# Nanobody design against a DUF4160 protein

The target is a DUF4160 domain-containing protein from Alphaproteobacteria, possibly one domain of it. The site comprises a C-terminal helical stretch and neighbouring strand and loop residues.

Target sequence: MMTTVTQIGKIKISVYADDHNPPHFHVASPEAVAIVRIRDVVVIGGDEAHAHVKVAIEWAKRHRERIALVWIEMNG

Starting nanobody (VHH): QVQLQESGGGLVQAGGSLRLSCAASGSIDSIWAMGWYRQAPGKQRELVAHSFLGFPPKYADSVKGRFTISRDNAKNTVYLQMNSLKPEDTAVYYCNAINPFTDEPNSNYWGQGTQVTVSS

In silico complex, binder last:
């Protein structure tokens, strides 16, 4: 089960119903994937150096509460 | 690290009202959502109501219009006003707090539960 929080061009920021890790979100584009911890928007897996991931990180830093709401809806 | 203390349960006649309270203490920074679940004998635990900081609360369909959740952020306390109670509302009610900003895998905190019994 997956919900897309937002899409920035080809870059998707999504939340899955899976809590193996601390609360986190997924970044996916045709070129890169990453898993990012919601607490501090730190990449905990995947391609943190890729430009698409960096774009997603900057958006996420400004919208942590929106991501958290979707995460609670999927995992709460 | 977070302790939840529930109060306000009890026995009530159908059509009556109860008000549940849940106070959070301990490491309460970044508790973003607080709410209530319930579990009747032989059933799965189900959401009743959740309060989110800065967003409208969510309710189970079975309680909409009858139950109202509210939150006092200064006291880290959530309340559930239960009106027009029905026998099918009989359950153990559990307080829940969620910290989506933790670096721990477990983001949920639970109270011990308070019994609500609605008689005909």

All structures and binding effects here are computational predictions, with no experimental measurements behind them. Numbering is sequential along each chain rather than by an antibody scheme. Each step makes substitutions in the parent, the best nanobody so far. Residues belong to the nanobody unless marked as the target's.

## 1. p.Ser107Pro

Ser107 in CDR3 rests against target Trp71. The p.Ser107Pro variant is predicted to perform better than the parent and replaces it. Proline keeps that contact and adds target Pro23, although Pro100 loses touch with target Trp71. Its nonpolar ring probably suits these two rings while stiffening the loop.

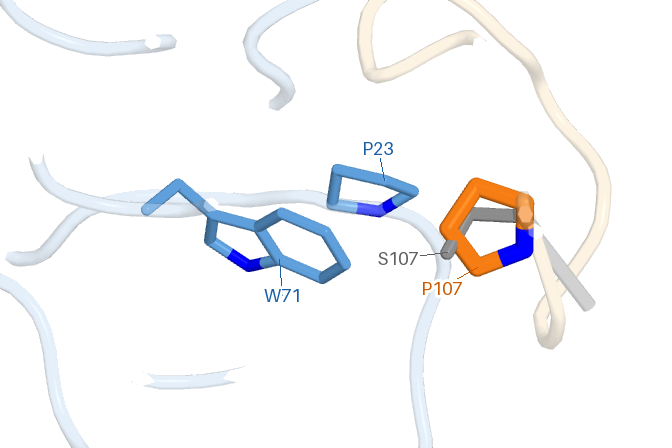
p.Ser107Pro beside target Pro23 and Trp71, with the old side chain gray, the new one orange and target residues blue. Only one of the repeated predictions is pictured each time, with dashes for its possible hydrogen bonds; the text counts only contacts that most of the models share.

## 2. p.Leu53Arg, p.Asp103Ser, p.Pro105Ser

Leu53 in CDR2 has no stable contact. In CDR3, Asp103 forms salt bridges with target Arg37 and Arg39, and Pro105 grazes target Asn21. For predicted binding, the combination is strongly detrimental. No reliable pose emerges, so contacts cannot explain the loss.

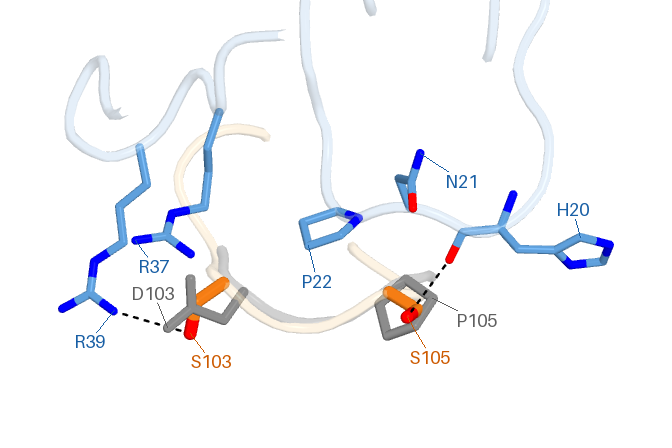
p.Asp103Ser and p.Pro105Ser near target Asn21, Arg37 and Arg39.

## 3. p.Ala33Gly

Ala33 in CDR1 lightly touches target Ile72. The variant's predicted engagement with the target fades. Glycine makes no lasting contact; removing the methyl group may leave a small gap or loosen the backbone.

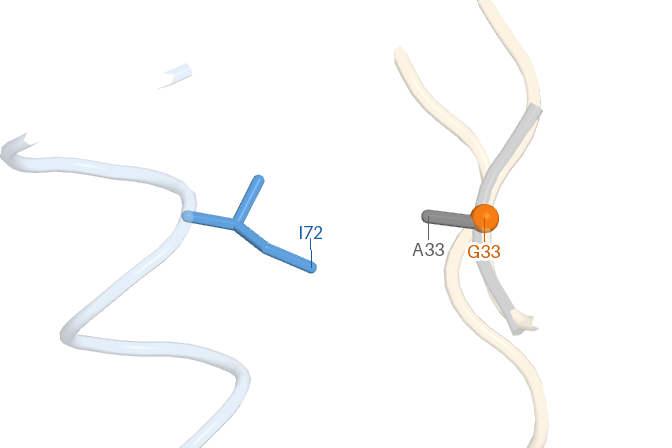
p.Ala33Gly beside target Ile72.

## 4. p.Pro107Val

Pro107 lies against target Pro23 and Trp71. The variant is predicted to perform worse than the parent. Valine retains both partners, but Thr102 loses target Pro23. This suggests that proline shapes CDR3 as well as supplying nonpolar surface.

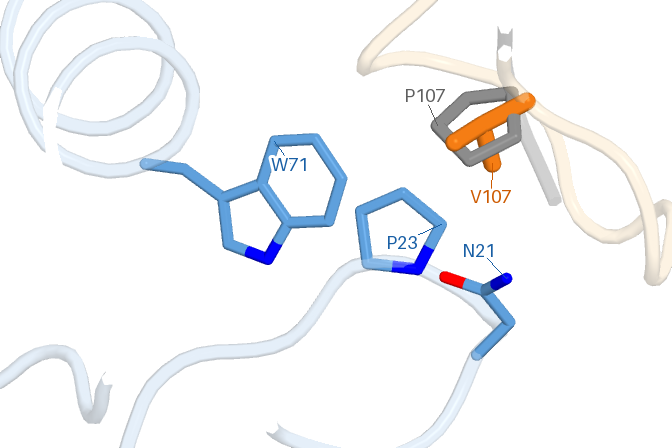
p.Pro107Val with target Asn21, Pro23 and Trp71.

## 5. p.Phe52Gln, p.Phe101Gly, p.Glu104Thr

Phe52 in CDR2 covers target Leu69 and Ile72. In CDR3, Phe101 meets target Ile38, Arg39, Arg64, Glu65 and Ala68, while Glu104 skims target Pro22 and Pro23. The set is highly detrimental to modelled binding, and the nanobody cannot be placed with confidence. Losing two well-packed aromatic rings is a plausible cause, though neither change is isolated.

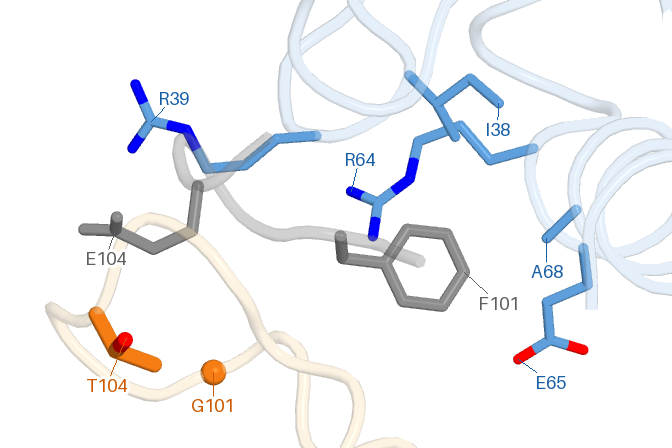
p.Phe101Gly and p.Glu104Thr overlaid on the parent's pose, with target Ile38, Arg39, Arg64 and Ala68.

## 6. p.Phe52Ile, p.Asp103Tyr, p.Pro105Ser

Phe52 contacts target Leu69 and Ile72, Asp103 pairs with target Arg37 and Arg39, and Pro105 brushes target Asn21. Predicted engagement falls sharply, leaving no dependable pose. Isoleucine may not reproduce the ring's flat surface, or tyrosine may crowd the arginines.

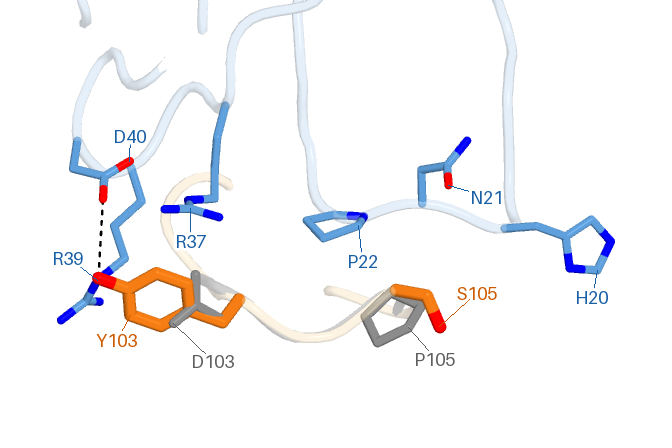
p.Asp103Tyr and p.Pro105Ser near target Asn21, Arg37 and Arg39.

## 7. p.Trp32His, p.Pro100Met, p.Glu104Phe

Trp32 in CDR1 spans target Glu65, Ala68, Leu69 and Ile72. Pro100 in CDR3 sits on target Ala68 and Ile72, and Glu104 just reaches target Pro22 and Pro23. The variant is expected to perform far worse than the parent. Its placement is uncertain, perhaps because two residues facing the helix change shape at once.

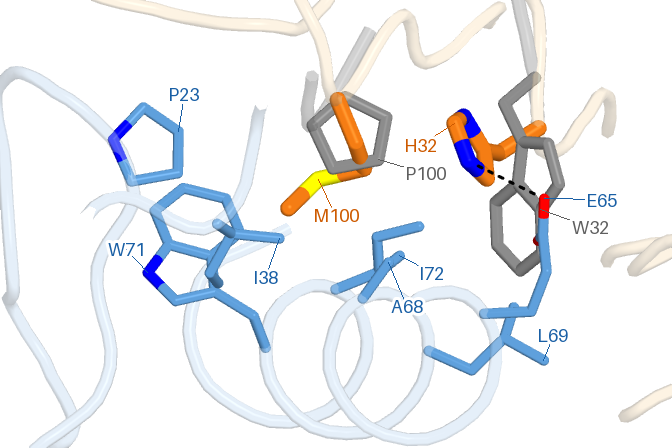
p.Pro100Met and p.Trp32His with target Glu65, Ala68, Leu69 and Ile72.

## 8. p.Ile31Asp, p.Leu53Arg, p.Pro105Ser

Ile31 in CDR1 and Leu53 lack stable contacts, and Pro105 grazes target Asn21. For predicted binding, the combination is strongly beneficial, and it becomes the parent.

Arg53 packs against target Glu65 and forms a salt bridge with it, while Asp31 and Ser105 make no lasting contact. Ala33, framework Tyr37 and Phe52 gain packing against target Ile72, Gly76 and Ala68, respectively. Trp32 loses target Glu65, Leu69 and Ile72.

The new charge pair is an appealing explanation, but Arg53 and Ser105 also appear in step 2. Their effect therefore seems to depend on position 31, position 103 or both.

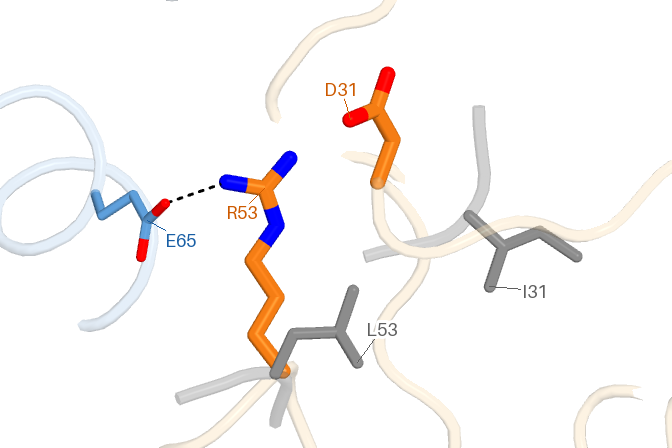
p.Leu53Arg and p.Ile31Asp with target Glu65.

## 9. p.Ala33Gly, p.Gly54Ser, p.Asp103Ser

Ala33 now packs against target Ile72, Gly54 in CDR2 has no stable partner, and Asp103 bridges target Arg37 and Arg39. Modelled engagement weakens.

Gly33 only brushes target Ile72, Ser54 adds no contact, and Ser103 skims target Pro22 and Arg39 without salt bridges. His50 gains target Ile72, and Phe101 gains a backbone hydrogen bond to target Arg39. Gly33 is a reasonable suspect, since it is unfavorable alone in step 3.

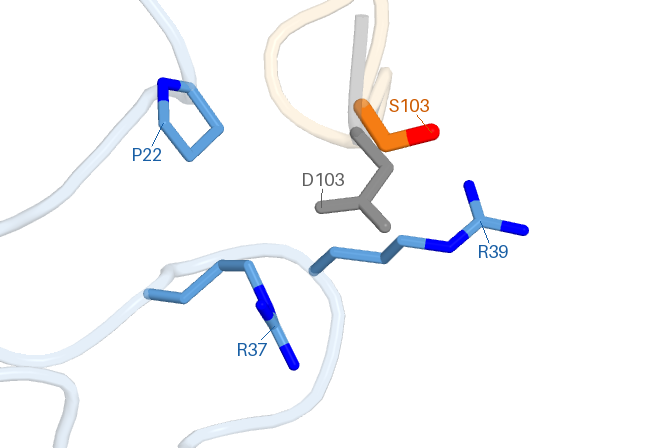
p.Asp103Ser with target Pro22, Arg37 and Arg39.

## 10. p.Pro100Met, p.Phe101Met, p.Asp103Trp

Pro100 contacts target Ala68, Trp71 and Ile72. Phe101 meets target Ile38, Arg39, Arg64 and Ala68, and Asp103 pairs with target Arg37 and Arg39. The variant is predicted to perform much worse than the parent, with no trustworthy pose. Flexible methionines may poorly replace two rigid rings, and tryptophan may be too bulky.

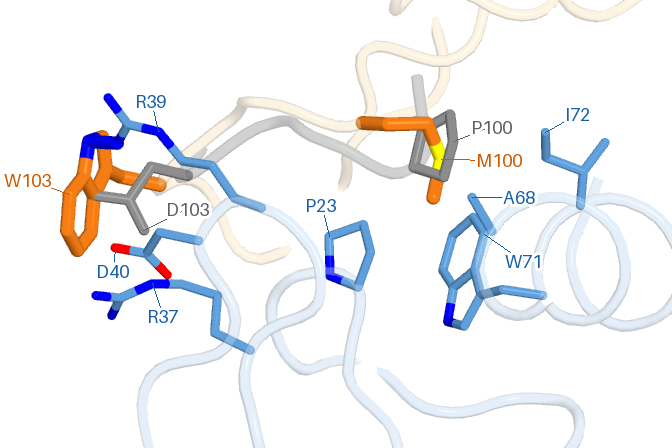
p.Pro100Met and p.Asp103Trp with target Arg37, Arg39, Ala68, Trp71 and Ile72.

## 11. p.Phe52Ile, p.Lys58Asn, p.Thr102His

Phe52 covers target Ala68, Leu69 and Ile72, Lys58 in CDR2 forms a salt bridge with target Glu73, and Thr102 in CDR3 touches target Pro23. The set is severely detrimental to computed binding, and no clear pose results. Losing both an aromatic ring and a charge pair could explain this, though histidine may contribute.

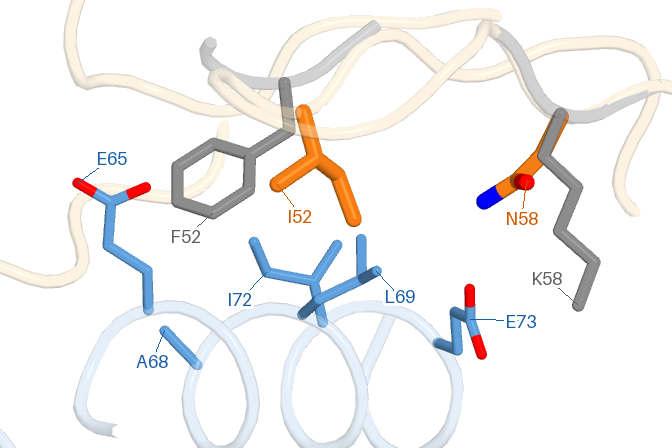
p.Phe52Ile and p.Lys58Asn overlaid on the parent's pose, with target Leu69, Ile72 and Glu73.

## 12. p.Pro100Glu

Pro100 nestles among target Ala68, Trp71 and Ile72. Predicted engagement drops steeply, and the model finds no reliable placement. This single substitution shows that the position itself is sensitive. Glutamate probably brings a charge into a nonpolar patch while releasing proline's hold on the backbone.

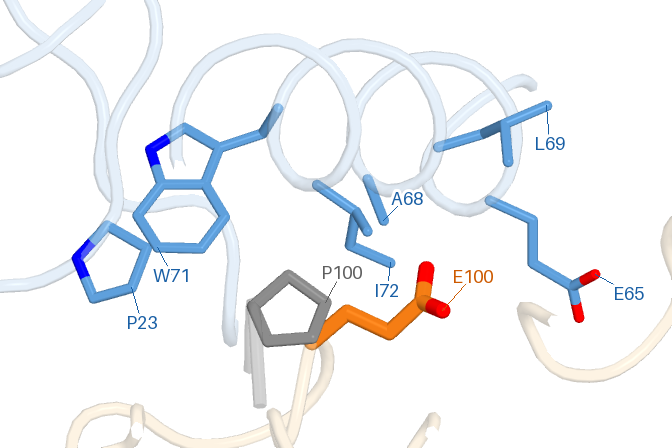
p.Pro100Glu overlaid on the parent's pose, with target Ala68, Trp71 and Ile72.

## 13. p.Gly54Ser, p.Thr102Val, p.Asp103Ser

Gly54 has no stable contact, Thr102 touches target Pro23, and Asp103 bridges target Arg37 and Arg39. The variant is predicted to outperform the parent and takes its place.

Ser54 remains without a partner, Val102 keeps target Pro23, and Ser103 packs against target Arg39. The aspartate's salt bridges are thus dispensable in this setting. Valine swaps a hydroxyl for a methyl group, which may better suit the target's proline. Step 9 shares both serines, so the difference between these variants lies in keeping Ala33, adding Val102 or both.

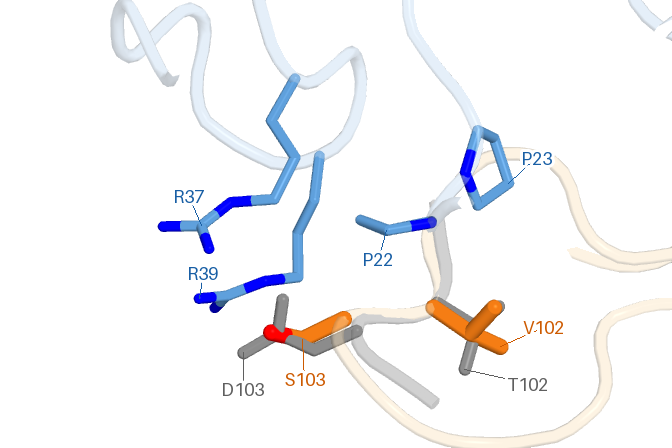
p.Asp103Ser and p.Thr102Val with target Pro23, Arg37 and Arg39.

## 14. p.Arg53Leu, p.Asn99Tyr, p.Ser103Thr

Arg53 pairs with target Glu65, though it lies near the like-charged target Arg64. Asn99 in CDR3 grazes target Pro23 and Trp71, and Ser103 touches target Arg39. For predicted binding, the combination is strongly detrimental.

Leu53 still touches target Glu65 but cannot form a salt bridge. Tyr99 has no stable contact, and Thr103 keeps target Arg39. Phe55 gains target Arg66, while Ile98 loses target Trp71 and Asn75, and Pro100 loses target Trp71. The missing charge pair and poorer CDR3 packing may both matter.

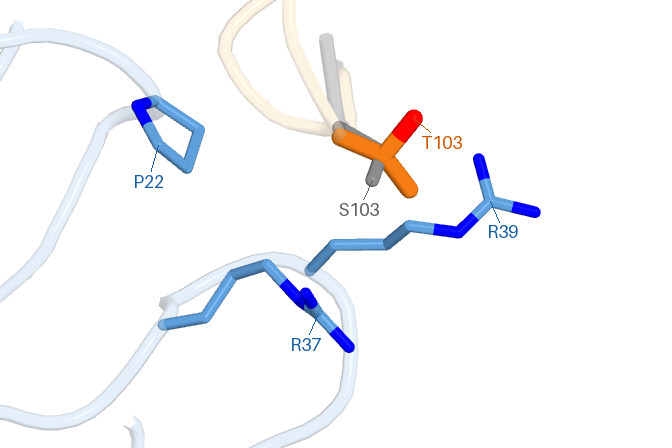
p.Ser103Thr with target Pro22, Arg37 and Arg39.

## 15. p.Ile98Val, p.Pro100Asp, p.Ser103Ala

Ile98 in CDR3 contacts target Trp71, Ile72 and Asn75. Pro100 sits on target Ala68, Trp71 and Ile72, and Ser103 on target Arg39. Modelled engagement fades drastically, without a credible pose. An acid at position 100 is the likeliest cause, given step 12, although the other substitutions are not tested alone.

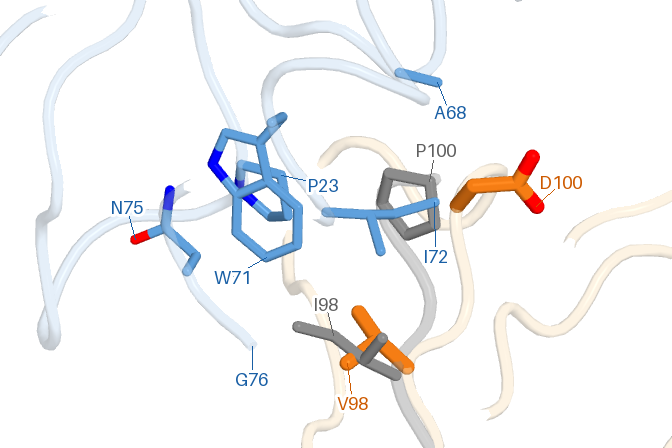
p.Pro100Asp and p.Ile98Val overlaid on the parent's pose, with target Ala68, Trp71, Ile72 and Asn75.

## 16. p.Phe55Trp, p.Asn96Gln, p.Phe101Leu

Phe55 in CDR2 lies on target Glu65 and Leu69, and Asn96 in CDR3 brushes target Gly76. Phe101 meets target Ile38, Arg39, Arg64 and Ala68. The variant is predicted to perform far worse than the parent.

Trp55 adds target Arg66 and a hydrogen bond to target Glu65, and Gln96 packs against target Gly76. Ser103 gains target Arg37, and Asn106 gains target Trp71. However, Leu101 only skims its four partners, Ile98 loses target Ile72 and Asn75, and Pro107 loses target Pro23. The added contacts apparently cannot offset looser packing at the core of the interface.

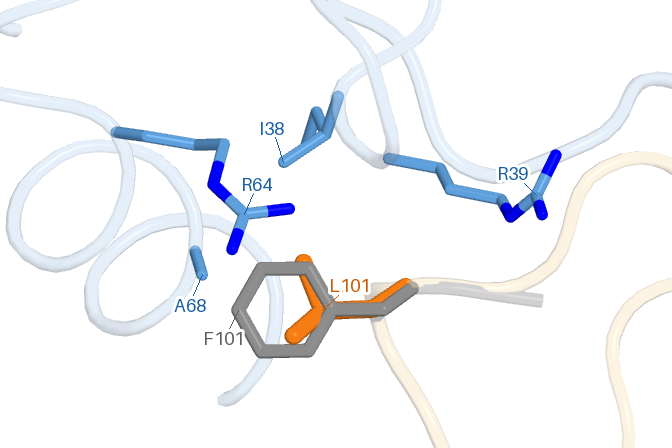
p.Phe101Leu with target Ile38, Arg39, Arg64 and Ala68.

## What the predictions favor

The best design comes from step 13 and carries p.Ile31Asp, p.Leu53Arg, p.Gly54Ser, p.Thr102Val, p.Asp103Ser, p.Pro105Ser and p.Ser107Pro. It is predicted to bind far better than the starting nanobody, with a confidently modelled interface.

Final sequence: QVQLQESGGGLVQAGGSLRLSCAASGSIDSDWAMGWYRQAPGKQRELVAHSFRSFPPKYADSVKGRFTISRDNAKNTVYLQMNSLKPEDTAVYYCNAINPFVSESNPNYWGQGTQVTVSS

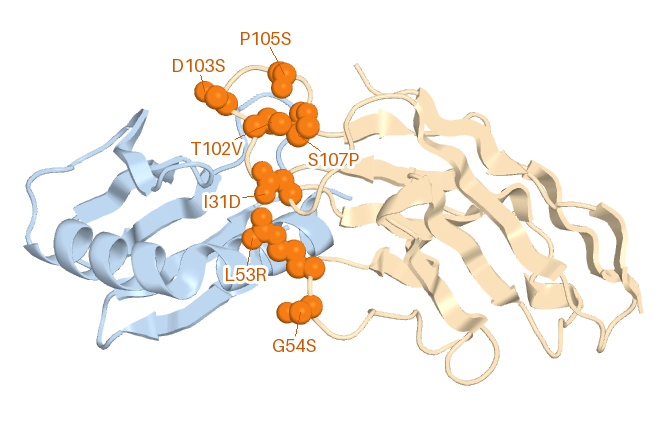
The final complex, with the target pale blue, the nanobody pale orange and side chains that differ from the start as orange spheres.

The predictions favor close nonpolar packing on target Ala68, Leu69, Trp71 and Ile72, supplied by Ala33, Phe52, Phe55, Ile98 and Pro100. They also favor an aromatic ring at 101, between the helix and target Ile38 and Arg39. Around target Pro23, compact nonpolar residues do well: valine at 102 and proline at 107.

Positive side chains at 53 and 58 complement target Glu65 and Glu73. Position 103 accommodates aspartate or, in the right context, serine. Tyr37, Asn108 and Trp110 hold the target's C-terminal end.

The clearest things to avoid, from single substitutions, are glutamate at 100, glycine at 33 and valine in place of Pro107. Replacing Phe52 or Phe101, or putting a bulky aromatic at 103, also accompanies large predicted losses, though always alongside other changes.